The site addressed here on bacterial shikimate kinase poses a mixed chemical problem. An exposed strand offers backbone hydrogen bonds and aliphatic side chains, while the neighbouring helices present histidine, arginine and lysine, and a 66-residue minibinder must accommodate both surfaces. All structures and binding outcomes below come from a predictive model rather than from measurement.

Target sequence: MASDTITLDRTKLASGGCVCLIGMAGVGKTTVGKLLAERLGWAHVDTDQVMESYFGRSLQAIMDNLGRQEFLRAEERLVSAVGFGRTVISTGGSVVYGRHAVHKLRMLGAVVYLKIGLDALMERFTGIVDRGFVMAEDQTFADVFAERQPLYEAAADFTVATDEQTPAQSVDAILAWLLEGA

Starting binder sequence: QLPDRFTIPRRAAIRLIRRANREEFGDDEDFYEIDDDEDDDTIARMLVRNYPKLFDEIAAEYAASQ

Backbone model:
Amino acid sequence: MASDTITLDRTKLASGGCVCLIGMAGVGKTTVGKLLAERLGWAHVDTDQVMESYFGRSLQAIMDNLGRQEFLRAEERLVSAVGFGRTVISTGGSVVYGRHAVHKLRMLGAVVYLKIGLDALMERFTGIVDRGFVMAEDQTFADVFAERQPLYEAAADFTVATDEQTPAQSVDAILAWLLEGA
Amino acid sequence: QLPDRFTIPRRAAIRLIRRANREEFGDDEDFYEIDDDEDDDTIARMLVRNYPKLFDEIAAEYAASQ
Repeated sequence: MASDTITLDRTKLASGGCVCLIGMAGVGKTTVGKLLAERLGWAHVDTDQVMESYFGRSLQAIMDNLGRQEFLRAEERLVSAVGFGRTVISTGGSVVYGRHAVHKLRMLGAVVYLKIGLDALMERFTGIVDRGFVMAEDQTFADVFAERQPLYEAAADFTVATDEQTPAQSVDAILAWLLEGA
Repeated sequence: QLPDRFTIPRRAAIRLIRRANREEFGDDEDFYEIDDDEDDDTIARMLVRNYPKLFDEIAAEYAASQ
């Protein structure tokens, strides 16, 4: 039942809903997301898996078929349409290009940026074949990293530096921050 | 010194958000508009987090009316 007035309080984070994790591929969004959901007693969802289920294909196959621009539009449309509660949402690394998707994630709940330094991220990818399925042909991985960092920072309510932390420590930091906002 | 916490008419908050959304996303066919029945926490969250400059303007208007 709607009331006649509404209280606005800039010192309070919105209660309930979701916690959304953003950050570069390989930073550990799914690992941290599952652990956080377990600690909260919440569900976990990965929007990359939602993309795969919707199209019936792997992310790479979707990207190969659509190309970068159409992939980003499809991701934005899909993420903008989701509605979850009591769920930790791990997102694809490119989700922050979609202004509607970011707007929706912020409506659903707190947005947490899992931040990692370029060198630490590259170390995790040592020995892995060519990647960056959402990367222009003329971009390096460092170019994509630099391009996305301000987008993640602008979207986030809270940033966790993960370079020198285990996934469990990152979860502890997120939980501490959520409780301070409660 | 703007207040951090105050109340306004719910319909005014919705109208202000809709205007801000239209300004930001107006031609985009994928745009999601809030419902008249949107819960209060979501409405408050949008003003505080998505539109902080608008929040400041509302806070200033509230303070001036006291």

Initially, the binder's strand pairs with the target strand around Ile6 and Leu8, while its first two helices and their connecting loop face the target helix bearing Arg99 to Met107. Each round changes the reference, meaning the best binder so far.

Round 1 introduces Glu29→Asp, Tyr32→Phe and Met46→Gln. The two loop residues have no steady target contact, and Met46, in the second helix, rests against target His103 and Met107. For predicted binding, the combination is highly beneficial, and it becomes the reference. Phe32 now lies against target His100, His103 and Lys104, Gln46 keeps only the Met107 contact, and Asp29 remains unengaged. Removing the hydroxyl plausibly lets the ring settle against the helix without desolvating a polar group, although its contribution is not isolated.

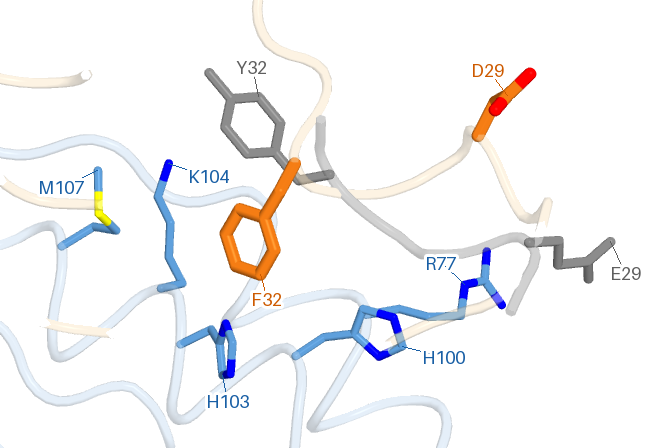
Tyr32→Phe and Glu29→Asp, with old side chains gray, new ones orange, and target Arg77, His100, His103, Lys104 and Met107 blue. Only one of the repeated predictions is pictured each time, with dashes for its possible hydrogen bonds; a bond that most other predictions lack is treated as absent in the text.

Round 2 combines Ala13→Asp, Phe31→Met and Asp56→Glu. Ala13, in the first helix, grazes target Ile6, loop residue Phe31 contacts target Arg77, Ser80 and His100, and Asp56, in the third helix, forms a salt bridge with target Arg10. These changes make for a much worse predicted binder and are discarded. No reliable complex emerges, so the cause is uncertain; a charge near isoleucine and loss of the aromatic ring are both candidates.

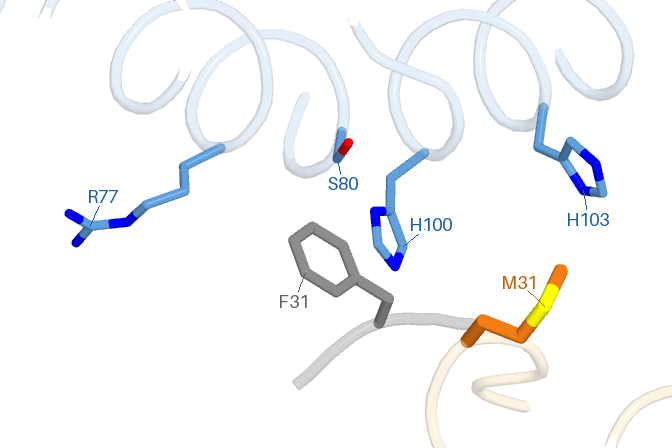
Phe31→Met overlaid on the reference pose, with target Arg77, Ser80, His100 and His103.

Round 3 tests Arg5→Asn, Phe25→Ala and Arg49→Ile. Strand residue Arg5 pairs with target Asp9, and Phe25, in the first helix, covers target Arg99, His100 and His103. Arg49, in the second helix, hydrogen-bonds to the target backbone at Arg106 and Gly109 and pairs with Asp157. Following these changes, the modelled complex is far less stable, and the reference stands. The binder cannot be placed with confidence, perhaps because salt bridges and aromatic packing disappear together.

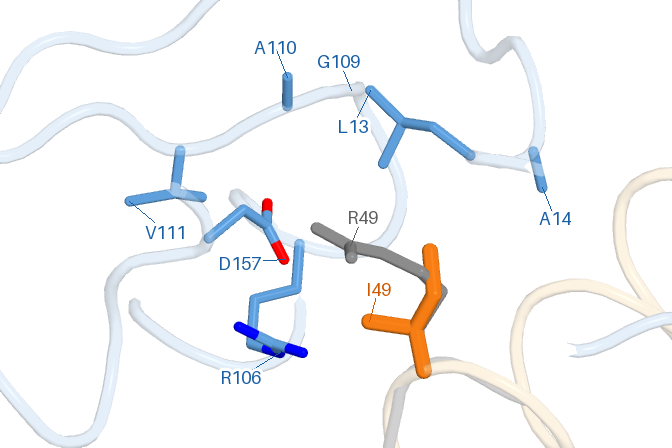
Arg49→Ile overlaid on the reference pose, with target residues including Arg106, Gly109 and Asp157.

Round 4 makes Ile8→Ser, Phe25→Gln and Gln46→Met. Strand residue Ile8 bonds through its backbone to target Ile6 and touches Leu8, Phe25 sits on the histidine-bearing helix, and Gln46 meets target Met107. Predicted affinity decreases sharply relative to the reference, which is retained. No dependable pose is available, but replacing two hydrophobic side chains with polar ones is a reasonable suspect.

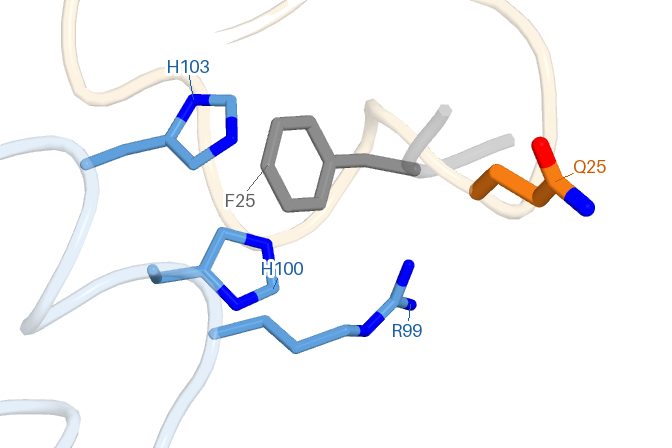
Phe25→Gln overlaid on the reference pose, with target Arg99, His100 and His103.

Round 5 introduces Pro9→Ser, Ile17→Val and Ile58→Leu. Strand residue Pro9 brushes target Asp4 and Thr5, and neither helical isoleucine has a persistent contact. In this variant, predicted recognition of the target is improved, and all three changes carry forward. Ser9 and Leu58 touch the target only lightly, while binder Glu24 gains contact with target His103 and binder Val48 with target Leu8. These small shifts do not clearly explain the gain.

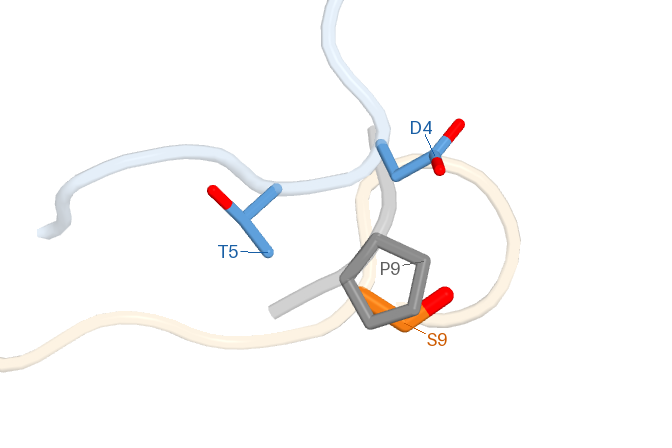
Pro9→Ser, with target Asp4 and Thr5.

Round 6 tests Asp29→Thr alone. In the current reference, this loop aspartate touches and hydrogen-bonds to target His100. The model indicates that the change greatly weakens the interface, and it is dropped. Thr29 makes no steady contact, although the backbone of binder Asp28 picks up a bond to His100. A short carboxylate may suit this histidine or the loop's shape, consistent with the original glutamate also being unengaged.

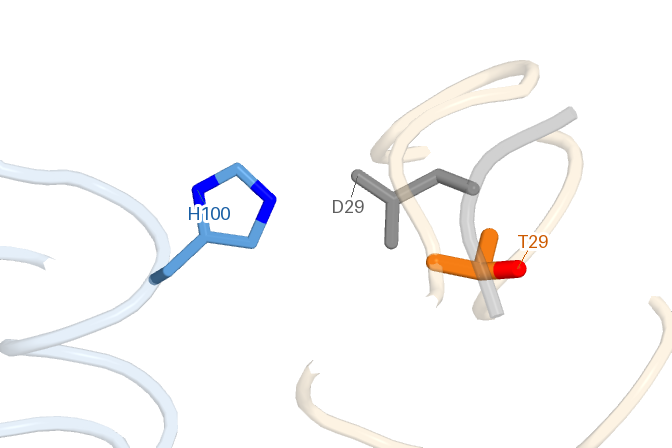
Asp29→Thr, with target His100.

Round 7 makes Asp40→Ala in the second helix, where the aspartate leans on target Ile6. For predicted binding, the change is essentially inconsequential, and Asp40 stays. Alanine preserves the contact, suggesting that this nonpolar neighbour has little use for the carboxylate.

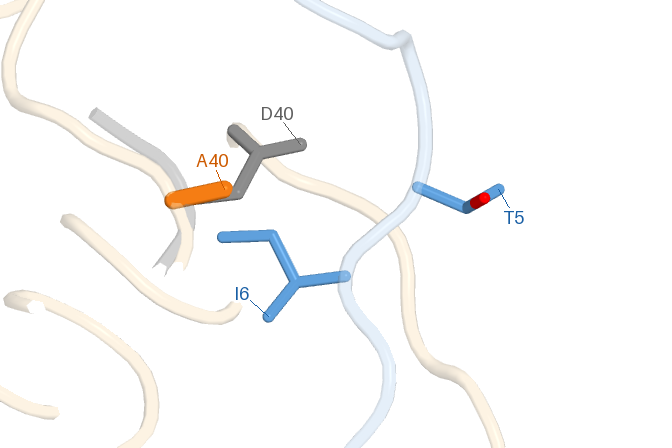
Asp40→Ala, with target Thr5 and Ile6.

Round 8 combines Arg45→Phe, Asn50→Ser and Phe55→His. In the second helix, Arg45 hydrogen-bonds to the backbone of target Met107, and Asn50 to target His103. Phe55, in the third, lies against target Leu8 and Arg10. The set makes for a worse predicted binder and is not kept. Phe45 retains packing without the hydrogen bond, Ser50 bonds to the His103 backbone, and His55 only skims Arg10. Either the missing bond or reduced cover over Leu8 could be responsible.

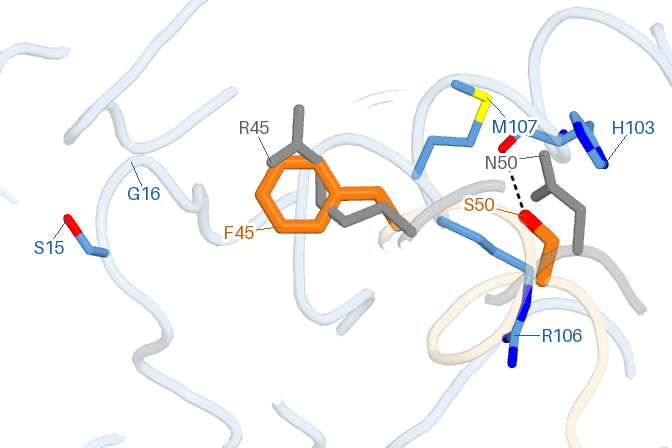
Arg45→Phe and Asn50→Ser, with target Ser15, Gly16, His103, Arg106 and Met107.

Round 9 introduces Ser9→Tyr, Glu24→Asn and Phe25→His. Ser9 grazes the target strand, Glu24 forms a salt bridge and a backbone hydrogen bond with target Arg99, and Phe25 contacts that arginine and both nearby histidines. Following these changes, the complex is expected to be much less stable, so the reference holds. Its geometry is unresolved, though a smaller, more polar ring may replace phenylalanine poorly.

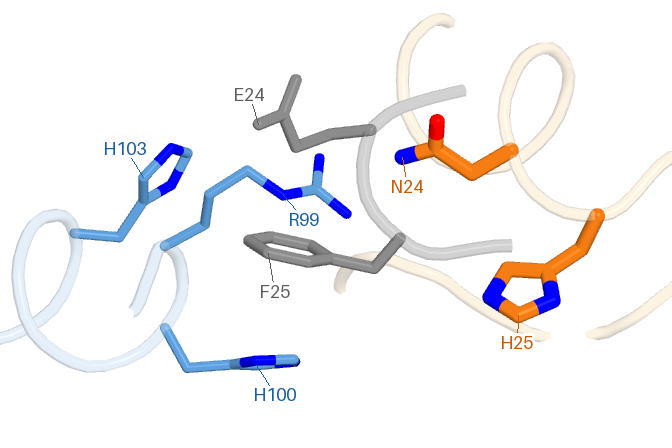
Phe25→His and Glu24→Asn overlaid on the reference pose, with target Arg99, His100 and His103.

Round 10 applies Glu24→Met and Phe25→Ser to the same pair beside target Arg99, together with Ala44→Leu, where the second helix touches target Ile6. Computed affinity decreases steeply, and the changes are discarded. Met24 keeps the backbone bond without the salt bridge, Ser25 scarcely reaches the target, and Leu44 meets target Leu8 and Asp9 instead. Binder Asp29 also releases target His100. Loss of the ring may loosen this whole patch, although the other changes could contribute.

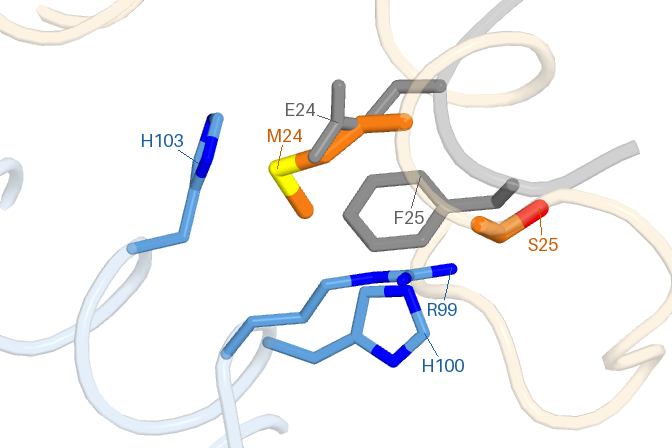
Glu24→Met and Phe25→Ser, with target Arg99, His100 and His103.

Round 11 tests Asp4→Glu, just before the binder's strand. The aspartate forms a backbone hydrogen bond and a salt bridge with target Arg10 and touches Thr11. Predicted recognition is about equal to that of the reference, which remains in place. Glu4 keeps the backbone bond and the Thr11 contact but loses the salt bridge, which therefore appears dispensable.

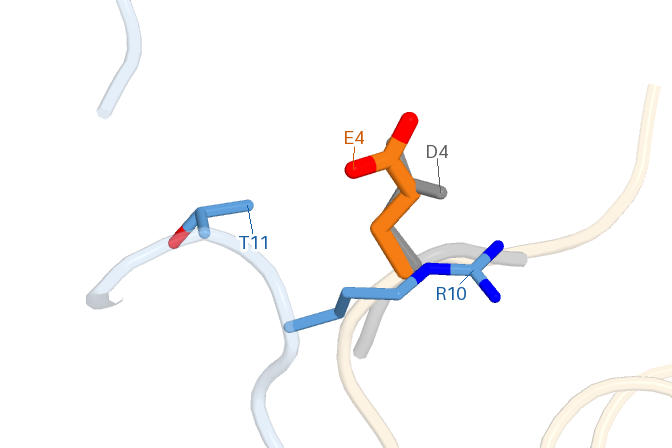
Asp4→Glu, with target Arg10 and Thr11.

Round 12 makes Phe6→Tyr, Phe25→Leu and Phe55→Arg. Strand residue Phe6 engages target Leu8 through backbone bonding and packing, Phe55 contacts target Leu8 and Arg10, and Phe25 spans target Arg99, His100 and His103. According to the model, the set severely weakens the interface, and it is rejected. Tyr6 keeps its contacts and adds target Arg10, but Leu25 packs only against His103 and Arg55 disengages. Leucine probably covers too little of the helix, and the new arginine may be repelled by target Arg10.

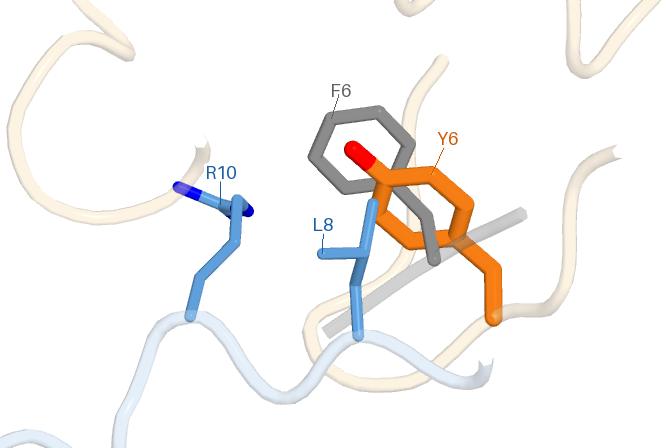
Phe6→Tyr, with target Leu8 and Arg10.

Round 13 introduces Asn21→Leu at a first-helix position with no steady target contact. For predicted binding, the change is beneficial, and it joins the reference. Leu21 only brushes target His103, but binder Gln46 now hydrogen-bonds to that histidine, and binder Ile8 and Phe31 gain packing against target Ile6 and Arg77, respectively. The benefit may be indirect, since leucine favors helices more than asparagine does.

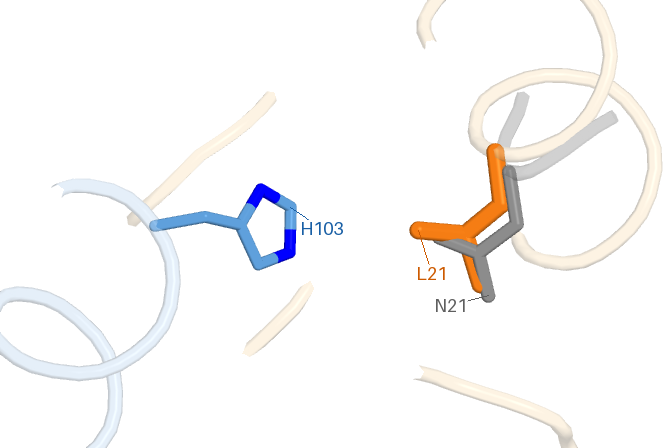
Asn21→Leu, with target His103.

Round 14 combines Arg5→Asn, Ile8→Pro and Glu24→Trp. Arg5 lies along target Thr7 and Asp9, while Ile8 and Glu24 bond through their backbones to target Ile6 and Arg99, respectively. These changes make for a far worse predicted binder and are dropped. No credible binding mode results. Proline lacks an amide hydrogen and could disrupt strand pairing, but its effect cannot be separated from the others.

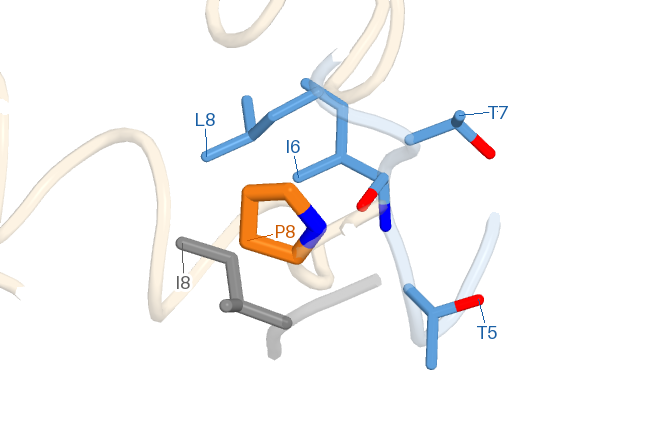
Ile8→Pro overlaid on the reference pose, with target Thr5, Ile6, Thr7 and Leu8.

Round 15 tests Asp4→Glu, Phe32→Tyr and Phe55→Leu. Binder Asp4 pairs with target Arg10, Phe32 contacts target His100, His103 and Lys104, and Phe55 covers target Leu8 and Arg10. Following these changes, the modelled complex is much less stable, and the reference is retained. Glu4 again keeps its backbone bond and Leu55 preserves both contacts, whereas Tyr32 loses its hold. Because Asp4→Glu alone is tolerated and tyrosine is also unengaged in the starting binder, the hydroxyl is the likeliest cause, though Leu55 may contribute.

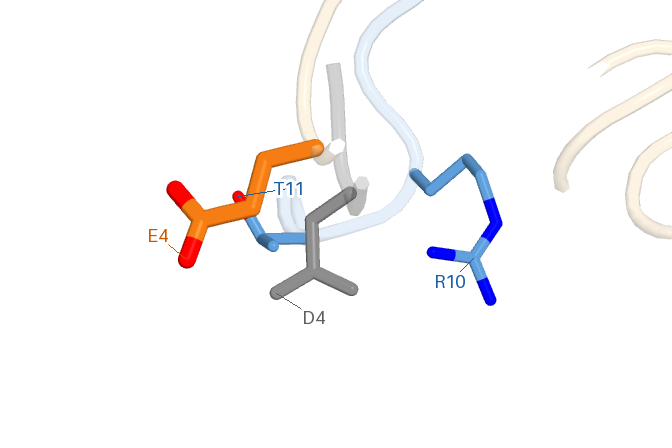
Asp4→Glu, shown beside target Arg10 and Thr11.

The best design is that of round 13, which carries Pro9→Ser, Ile17→Val, Asn21→Leu, Glu29→Asp, Tyr32→Phe, Met46→Gln and Ile58→Leu. Its interface is modelled with confidence, and it is predicted to bind far better than the starting design.

Final binder sequence: QLPDRFTISRRAAIRLVRRALREEFGDDDDFFEIDDDEDDDTIARQLVRNYPKLFDELAAEYAASQ

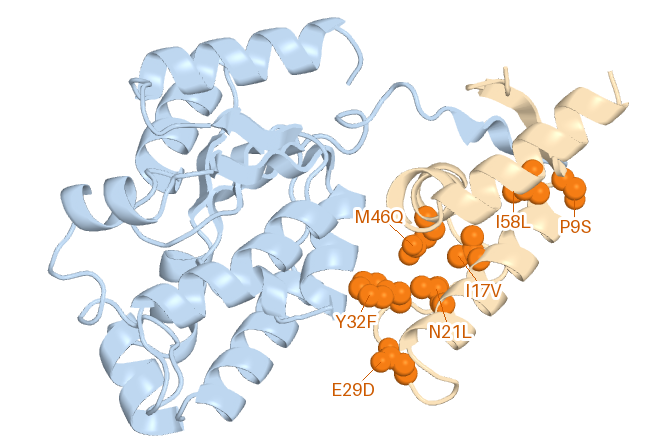
The final complex, with the target pale blue, the binder pale orange, and side chains that differ from the start as orange spheres.

Overall, the predictions favor a binder that pairs its backbone with the target through positions 4, 6, 8 and 10 and covers target Leu8 with hydrophobic side chains at 6, 8, 47 and 55. Against the histidine-bearing helix, they favor phenylalanines at binder positions 25, 31 and 32, aspartate at 29 and leucine at 21, with arginines at 45 and 49 bonding to the target backbone near the helix end. Only the preferences at 21 and 29 rest on single changes; the others are inferred from contacts and combined changes. Binder position 4 tolerates glutamate, and position 40 alanine. The predictions argue against threonine at 29 and, less directly, against tyrosine at 32, serine or proline at 8, polar residues at 55, and every tested replacement of Phe25.